# Recognizing a helical face of a phosphate-binding protein

The target, a phosphate ABC transporter substrate-binding protein from Thalassotalea, posed a mixed chemical problem. Small alanines and a phenylalanine lay along one helical face, amid charged and polar side chains. A partner had to cover the nonpolar surface while accommodating groups that would otherwise be solvated by water.

Target sequence: MRNVKGLLILVLWLFAPLSWGQEDMVVVMSKGTPIQTLSKSEVIDIFMGKYTAFPNGELAIAVELSGEPEIRQLFYKKLINRSLASVNAYWARLKFSGRKRSVVDQDSVGEVIAYLEKNPLAIGYIPISSLNDSLKVVYRLNE

Starting sequence of the 78-residue minibinder: MSKMEKMMSLLNRLLKEGLITHDEYMEKLVKFYVEEGPVSEEEFKAIVRRKFPGFTDYQVDGFYVWFMEEVEEYLARQ

Predicted starting complex, target first:
């Protein structure tokens, strides 16, 4: 019994990387936020600038990980299945045409977290491994 | 100042004065790039940074990618 359980644990560890090789991304806000959860379409509308307010009418402040291109790329790939280059082109076209975007650029995950902690209507994205007790997950990105 | 930079300076002024639309700006810039000879990616981005000082590095990169998509579309229509 004990040896068989030990072998099963080892086998499960060997398969876990194959099944769980991608790191989950989470969309987060301060625990002080009035927002509970968001749908995928609401997150897309906020981060793609189609809608600048939460469902409760409060203005959303999207936080962009400008200094973490790998995390940014993973986020937009998971959210809308687009490359970072395509997303950047989309935003450049909108900025050039004079469209407003309520966005704050941050250089690191730590800076995103610090910003979210001070701004209850700010919304950001981080790897789930970076989650801490000051943050609330409002949407979890899955494949 | 390069020919490309002089062209963008002219187009920026025309846009500010309301004499062209944003669509006309891009169309004219694409045509100029194709007809007067391309510049390197590095040179183009340097000009964009000087002409749009409020753009972050990612916005400059995005502008170049969008511009090159427009160039490819223009060439496909010729």
């Amino acid at each position: 019994m004990r040896n068989v359980k030990g072998l099963l644990i080892l086998v499960l560890w060997l398969f876990a990387p194959l099944s769980w090789g991608q790191e989950d991304m989470v969309v987060v806000m301060s625990k002080g936020t009035p927002i509970q959860t968001l749908s995928k379409s609401e997150v897309i509308d906020i981060f793609m600038g189609k809608y600048t307010a939460f469902p409760n009418g409060e203005l959303a402040i999207a936080v962009e990980l400008s200094g973490e291109p790998e995390i940014r790329q993973l986020f937009y790939k998971k959210l809308i299945n687009r490359s970072l280059a395509s997303v950047n082109a989309y935003w450049a076209r909108l900025k050039f045409s004079g469209r407003k975007r309520s966005v704050v650029d941050q250089d690191s995950v730590g800076e995103v977290i610090a910003y979210l902690e001070k701004n209850p209507l700010a919304i950001g994205y981080i790897p789930i491994s970076s989650l801490n007790d000051s943050l609330k997950v409002v949407y979890r990105l899955n494949e | 100042m390069s020919k490309m930079e002089k062209m963008m300076s002219l187009l920026n002024r025309l846009l500010k004065e309301g004499l062209i639309t944003h669509d006309e700006y891009m169309e004219k810039l694409v045509k100029f790039y194709v007809e007067e000879g391309p510049v390197s990616e590095e040179e183009f981005k340097a000009i964009v940074r000087r002409k749009f000082p409020g753009f972050t590095d990612y916005q400059v990169d995005g502008f170049y990618v969008w511009f090159m998509e427009e160039v490819e579309e223009y060439l496909a229509r010729q």

However plausible, the structures and binding effects described here were only computed, never measured. Each step altered the binder and was compared with the running best, initially the starting design.

## Step 1: phenylalanine 55 to proline, tyrosine 58 to lysine

The binder's loop residue Phe55 lay against target Lys95, while Tyr58, in helix 4, touched target Ser66 and hydrogen-bonded to its backbone. Computed binding went down sharply, and no reliable pose emerged. Losing both aromatic rings may have been responsible, but the substitutions could not be judged separately.

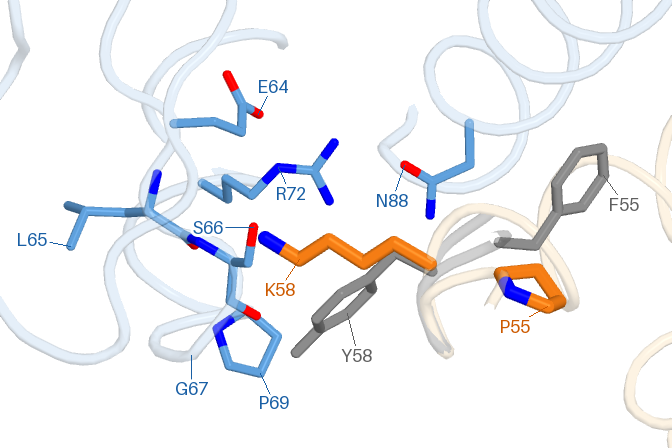
Tyrosine 58 to lysine and phenylalanine 55 to proline, overlaid on the earlier pose near target Ser66 and Arg72, with old side chains gray, new ones orange and target residues blue. Dashes in these pictures mark polar contacts in a single prediction; the text counts only contacts that most of the models share.

## Step 2: valine 65 to leucine

Val65, in the binder's helix 4, rested on target Ala89. The leucine variant was predicted to bind more weakly. Its placement was uncertain, but a longer side chain may have crowded the target helix.

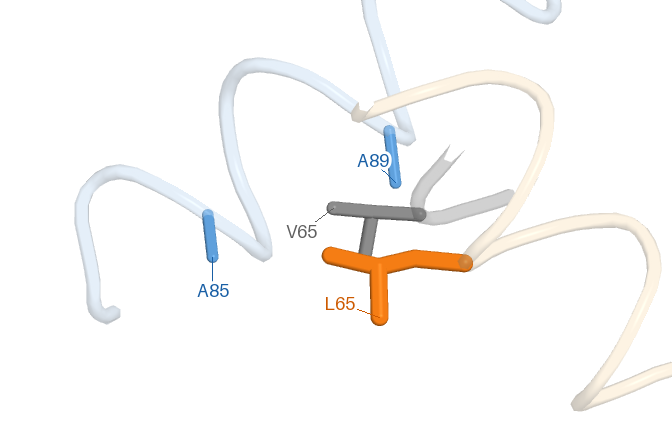
Valine 65 to leucine, beside target Ala85 and Ala89.

## Step 3: valine 65 to methionine

Methionine replaced the same valine opposite target Ala89. It scored below the running best, again without a dependable pose. Flexibility apparently did not make extra length acceptable.

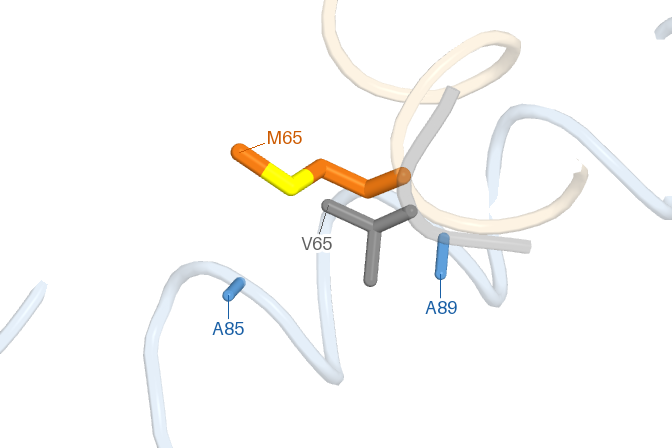
Valine 65 to methionine, beside target Ala85 and Ala89.

## Step 4: histidine 22 to arginine

From binder helix 2, His22 contacted target Phe96 and Ser97 and hydrogen-bonded to the Phe96 backbone. Arginine was predicted to be strongly deleterious. The complex could not be modelled reliably; arginine's long chain perhaps could not reproduce the compact ring's bonding geometry.

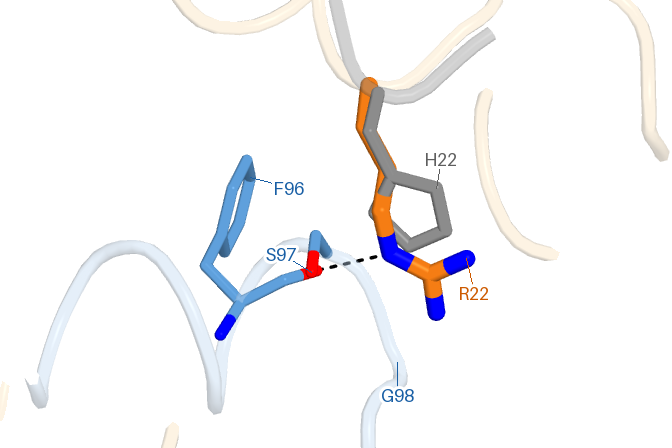
Histidine 22 to arginine, near target Phe96 and Ser97.

## Step 5: threonine 56 to histidine

The binder's loop residue Thr56 only grazed target Asp105. With histidine, computed binding went up, and this design became the running best. His56 lay against target Ser66 and Asp105, and binder Tyr58 gained contact with target Asn88. The larger polar ring probably filled space that threonine had left open.

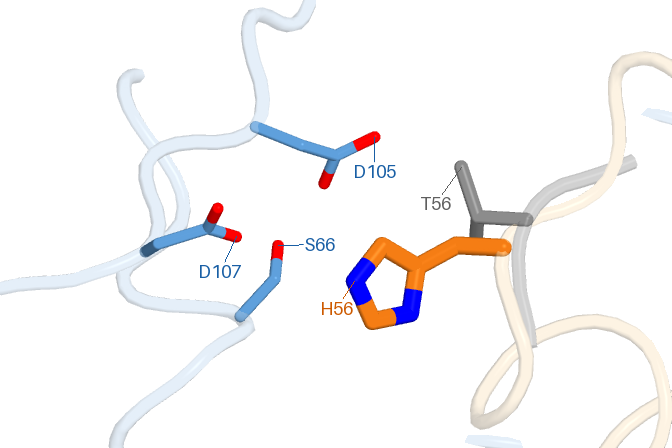
Threonine 56 to histidine, near target Ser66 and Asp105.

## Step 6: tryptophan 66 to leucine

Trp66, in binder helix 4, spanned target Ala89, Arg93 and Phe96. The leucine variant was expected to be a weaker binder. Leu66 reached only Ala92 and Arg93. Binder Met26 now met Phe96, but His22 lost its hydrogen bond and Gln59 left target Lys95, suggesting that the broad indole also steadied neighboring interactions.

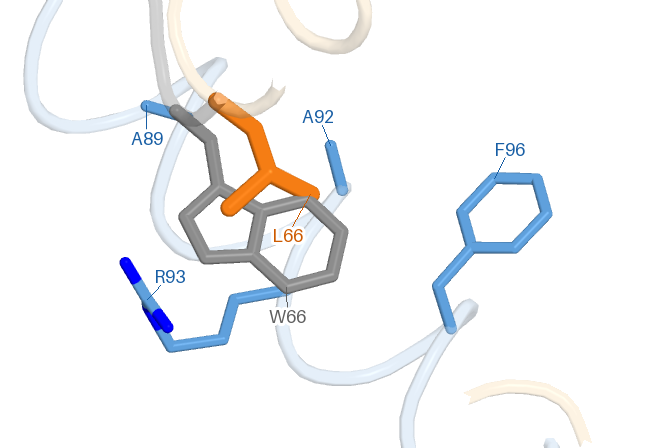
Tryptophan 66 to leucine, facing target Ala89, Ala92, Arg93 and Phe96.

## Step 7: tyrosine 25 to glutamine

Tyr25, in binder helix 2, leaned on target Phe96. Glutamine scored below the running best. It still touched Phe96, and binder Met26 and Trp66 picked up target Phe96 and Ala92, respectively. An amide was probably a poorer partner for the phenyl ring than another aromatic group.

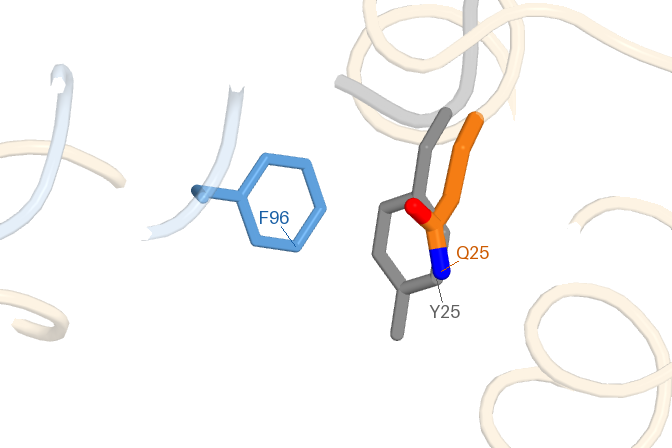
Tyrosine 25 to glutamine, beside target Phe96.

## Step 8: histidine 22 to leucine

Leucine replaced the binder histidine that touched target Phe96 and Ser97 and bonded to the backbone. This variant was predicted to bind far more weakly. Leu22 kept both neighbors, and binder Trp66 gained target Ala92, but the hydrogen bond was gone. Covering a polar backbone group without satisfying it was the likely cost.

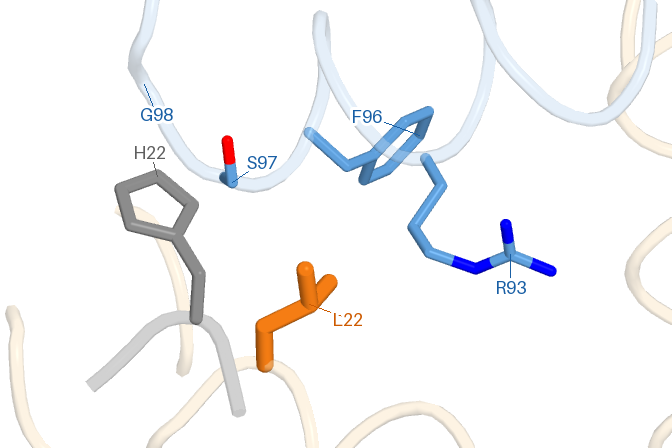
Histidine 22 to leucine, near target Phe96 and Ser97.

## Step 9: glycine 62 to tryptophan

Gly62, in binder helix 4, made only glancing contact with target Asn88, Ala89 and Ala92. Computed binding went down steeply with tryptophan, and no trustworthy pose was found. The absence of a side chain had probably allowed the helices to approach closely.

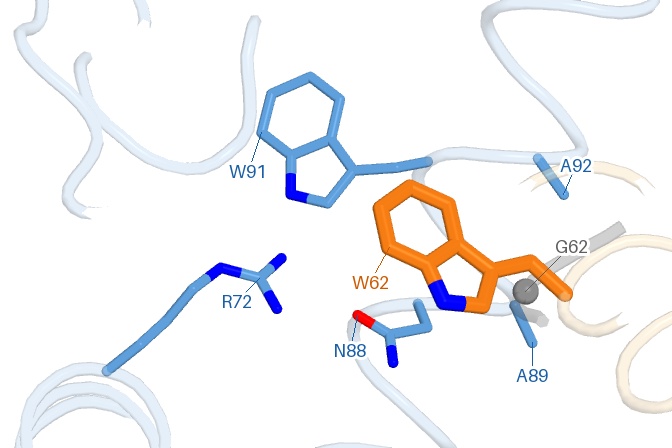
Glycine 62 to tryptophan, facing target Asn88, Ala89 and Ala92.

## Step 10: tyrosine 58 to leucine

In the running best, binder Tyr58 touched target Ser66, Arg72, Asn88 and Asp105, hydrogen-bonding to the aspartate. Leucine was predicted to be deleterious. It retained only Ser66, although binder Phe55 gained target Phe96. A purely aliphatic group seemed ill suited to this polar patch.

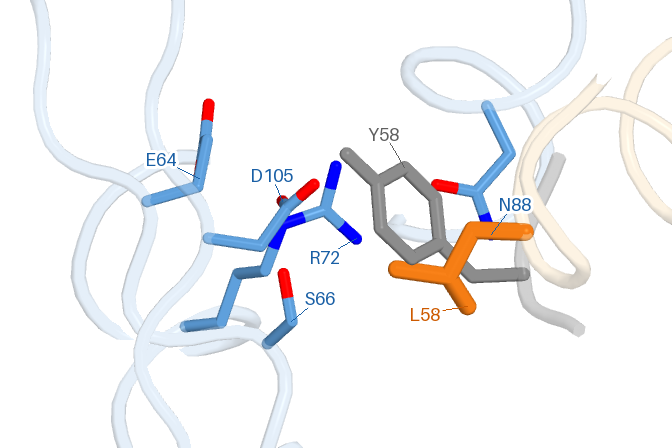
Tyrosine 58 to leucine, among target Ser66, Arg72, Asn88 and Asp105.

## Step 11: glycine 54 to leucine, phenylalanine 63 to methionine

The binder's loop residue Gly54 brushed target Lys95, and Phe63, in helix 4, abutted target Phe96. Together the substitutions scored below the running best. Leu54 found no lasting partner, whereas Met63 touched Ala92 and Phe96. Lost aromatic packing or a less adaptable loop could each have contributed.

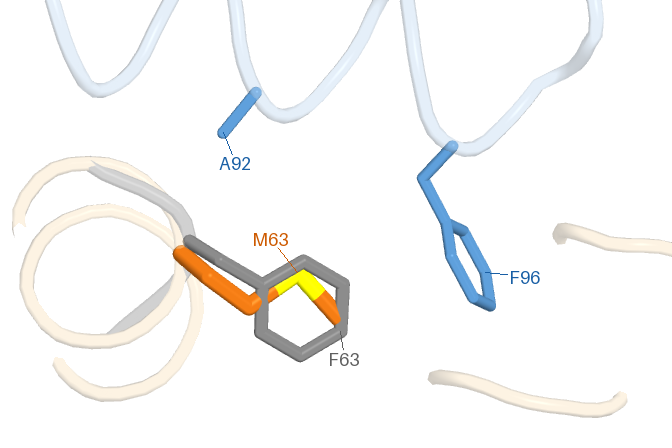
Phenylalanine 63 to methionine, beside target Ala92 and Phe96.

## Step 12: tyrosine 58 to aspartate

Aspartate replaced the binder tyrosine that bridged target Ser66, Arg72, Asn88 and Asp105. The variant was predicted to bind more weakly. Asp58 formed a salt bridge with Arg72, which apparently did not repay the lost packing and the hydrogen bond to Asp105.

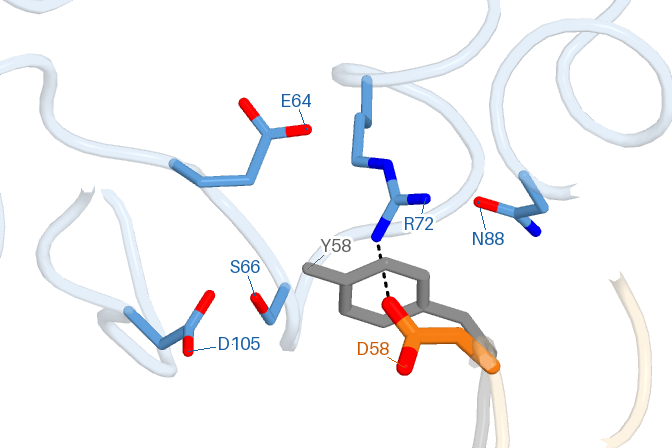
Tyrosine 58 to aspartate, near target Arg72 and Asp105.

## Step 13: tyrosine 25 to glutamate

Binder Tyr25, a neighbor of target Phe96, became glutamate. The result was expected to be a much weaker binder. Glu25 held no steady contact; binder Phe52 lost Phe96 and Gln59 lost target Lys95, though Trp66 gained target Ala92. A charge that preferred water probably disrupted the nonpolar cluster.

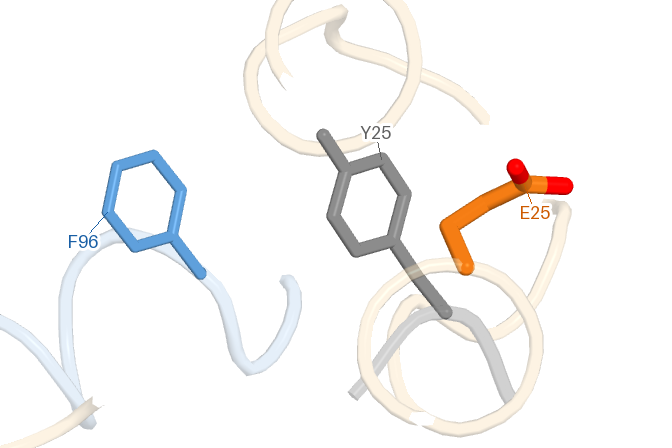
Tyrosine 25 to glutamate, near target Phe96.

## Step 14: tyrosine 25 to threonine

Threonine took the place of the same ring against target Phe96. Computed binding went down. Thr25 still touched Phe96, binder Trp66 reached target Ala92, and binder Glu70 formed a salt bridge with target Arg93. These additions seemingly could not replace a broad aromatic surface.

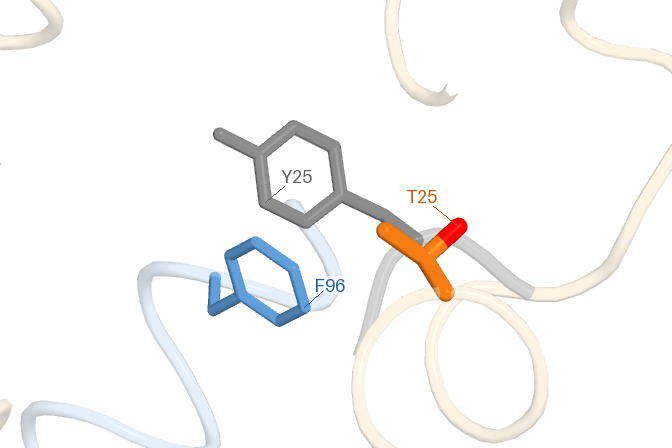
Tyrosine 25 to threonine, beside target Phe96.

## Step 15: tyrosine 58 to histidine, glutamine 59 to methionine

In binder helix 4, Tyr58 occupied the target's polar patch around Asp105, and Gln59 lay along target Lys95. The pair was predicted to be neutral and was not kept. His58 hydrogen-bonded to Ser66 and Asp105, while Met59 touched target Trp91, Ala92 and Lys95. Both may have been adequate replacements, or a gain may have masked a loss.

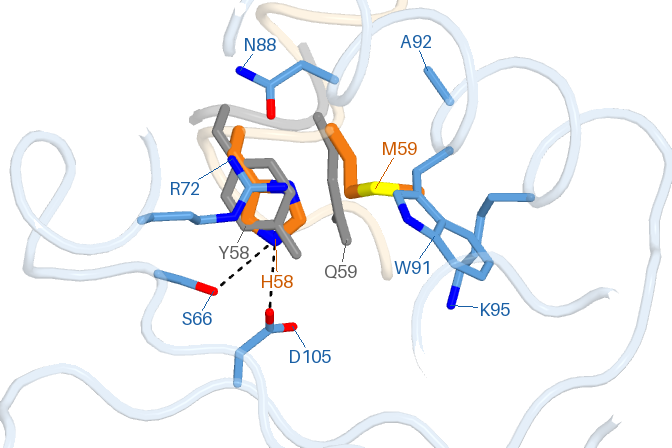
Tyrosine 58 to histidine and glutamine 59 to methionine, near target Ser66, Trp91, Lys95 and Asp105.

## Step 16: phenylalanine 52 to histidine

From a binder loop, Phe52 pressed against target Phe96. Histidine scored below the running best. It made no persistent target contact, although binder Trp66 gained target Ala92. The smaller, more polar ring probably covered Phe96 poorly.

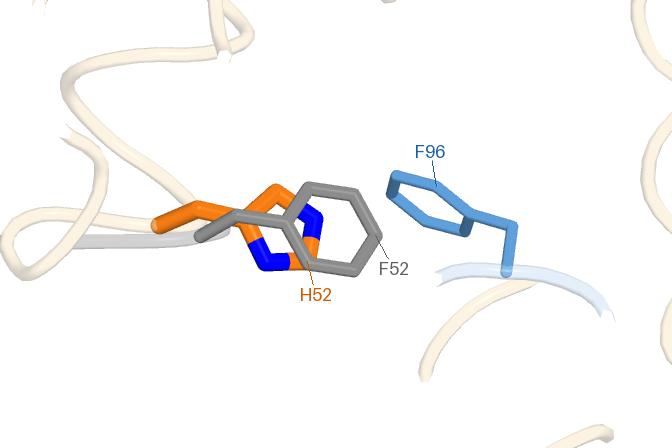
Phenylalanine 52 to histidine, near target Phe96.

## Step 17: tyrosine 25 to tryptophan, glycine 54 to aspartate

Binder Tyr25 contacted target Phe96, and Gly54 skimmed target Lys95. The double variant was predicted to bind more tightly and became the running best. Trp25 stayed on Phe96, now joined by Leu15 from binder helix 1. Asp54 made a backbone hydrogen bond with Lys95, to which binder Gln59 also bonded. Fuller enclosure of Phe96 and better pairing with the lysine were both plausible causes, but neither substitution was tested alone.

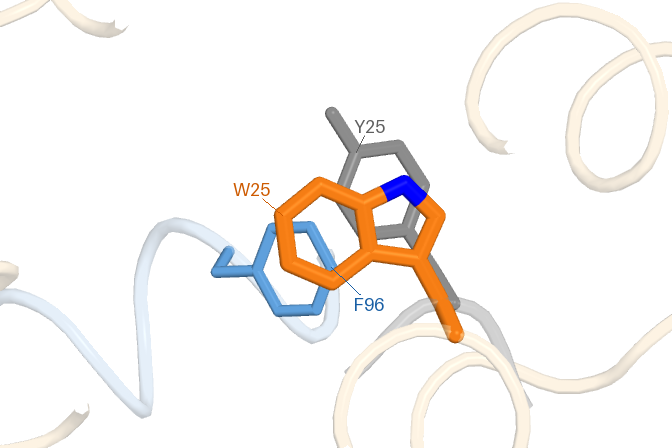
Tyrosine 25 to tryptophan, beside target Phe96.

## Step 18: phenylalanine 52 to histidine, valine 65 to threonine

Binder Phe52 and Val65 touched target Phe96 and Ala89, respectively. Changing both was predicted to be deleterious. Thr65 kept Ala89 and binder Trp66 gained target Ala92, but His52 again disengaged and Gln59 lost its hydrogen bond to target Lys95. The histidine, already unfavorable alone, could explain the result, leaving threonine's effect unresolved.

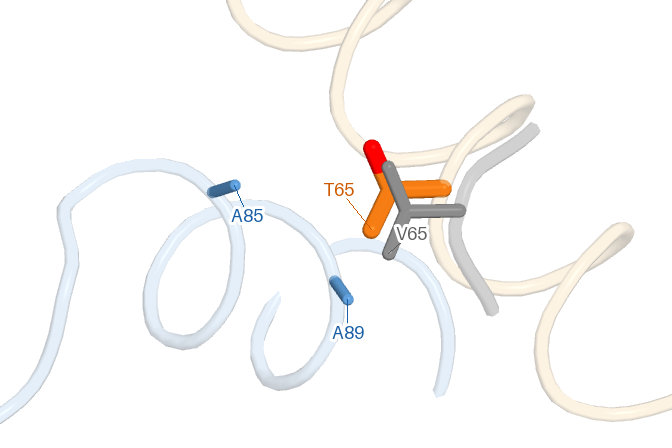
Valine 65 to threonine, beside target Ala85 and Ala89.

## Step 19: glutamine 59 to valine

Binder Gln59 both touched and hydrogen-bonded to target Lys95. The valine variant was expected to be a stronger binder and was kept. Val59 nestled against target Ala92 and Lys95. Nonpolar contact with the alanine and the lysine's hydrocarbon stem apparently outweighed the lost hydrogen bond.

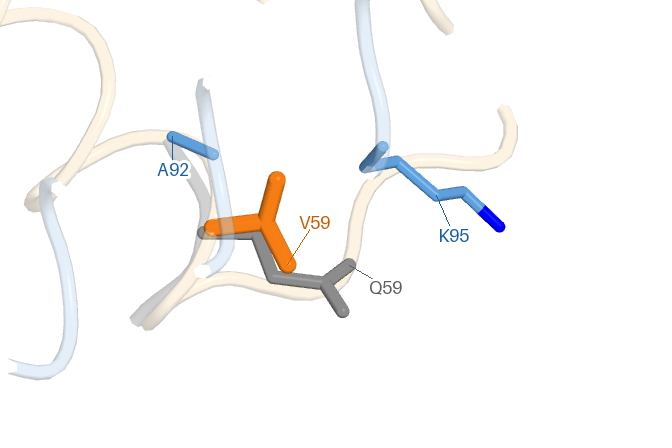
Glutamine 59 to valine, against target Ala92 and Lys95.

## The resulting design

The overall best carried tyrosine 25 to tryptophan, glycine 54 to aspartate, threonine 56 to histidine and glutamine 59 to valine. It was predicted to bind far more tightly than the starting design, with a confidently modelled interface in which binder Asp54 formed a salt bridge with target Lys95.

Final sequence: MSKMEKMMSLLNRLLKEGLITHDEWMEKLVKFYVEEGPVSEEEFKAIVRRKFPDFHDYVVDGFYVWFMEEVEEYLARQ

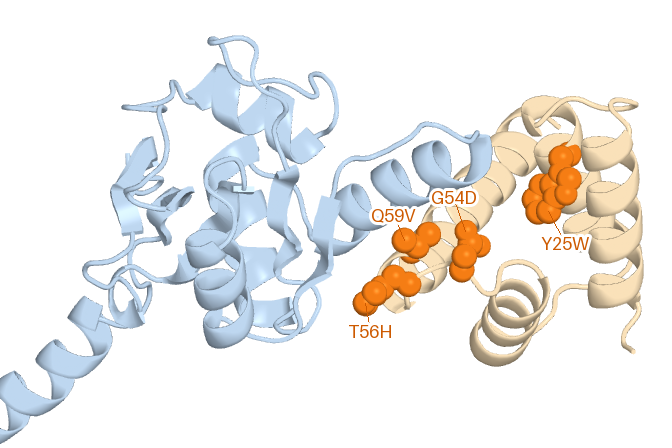
The final complex, with the target pale blue, the binder pale orange and side chains that differ from the start as orange spheres.

## What this target asked of a binder

The predictions favored enclosing target Phe96 with large nonpolar groups: aromatic rings at binder positions 25, 52 and 66, accompanied by Leu15 and Phe63. They also favored histidine at binder position 22, hydrogen-bonded to the Phe96 backbone. Opposite the target's alanines, compact residues fared best, with glycine at 62 and valine at 59 and 65.

The polar patch around target Ser66 and Asp105 favored rings capable of hydrogen bonding, namely binder His56 and Tyr58. Target Lys95 accommodated nonpolar contact from binder Phe55 and Val59 and an opposing charge from Asp54, although those of positions 54 and 55 were never isolated contributions.

The predictions argued against bulk at binder position 62, longer chains at 65, small or charged residues at 25, and giving up the hydrogen bond at 22 or the ring at 52, 58 or 66.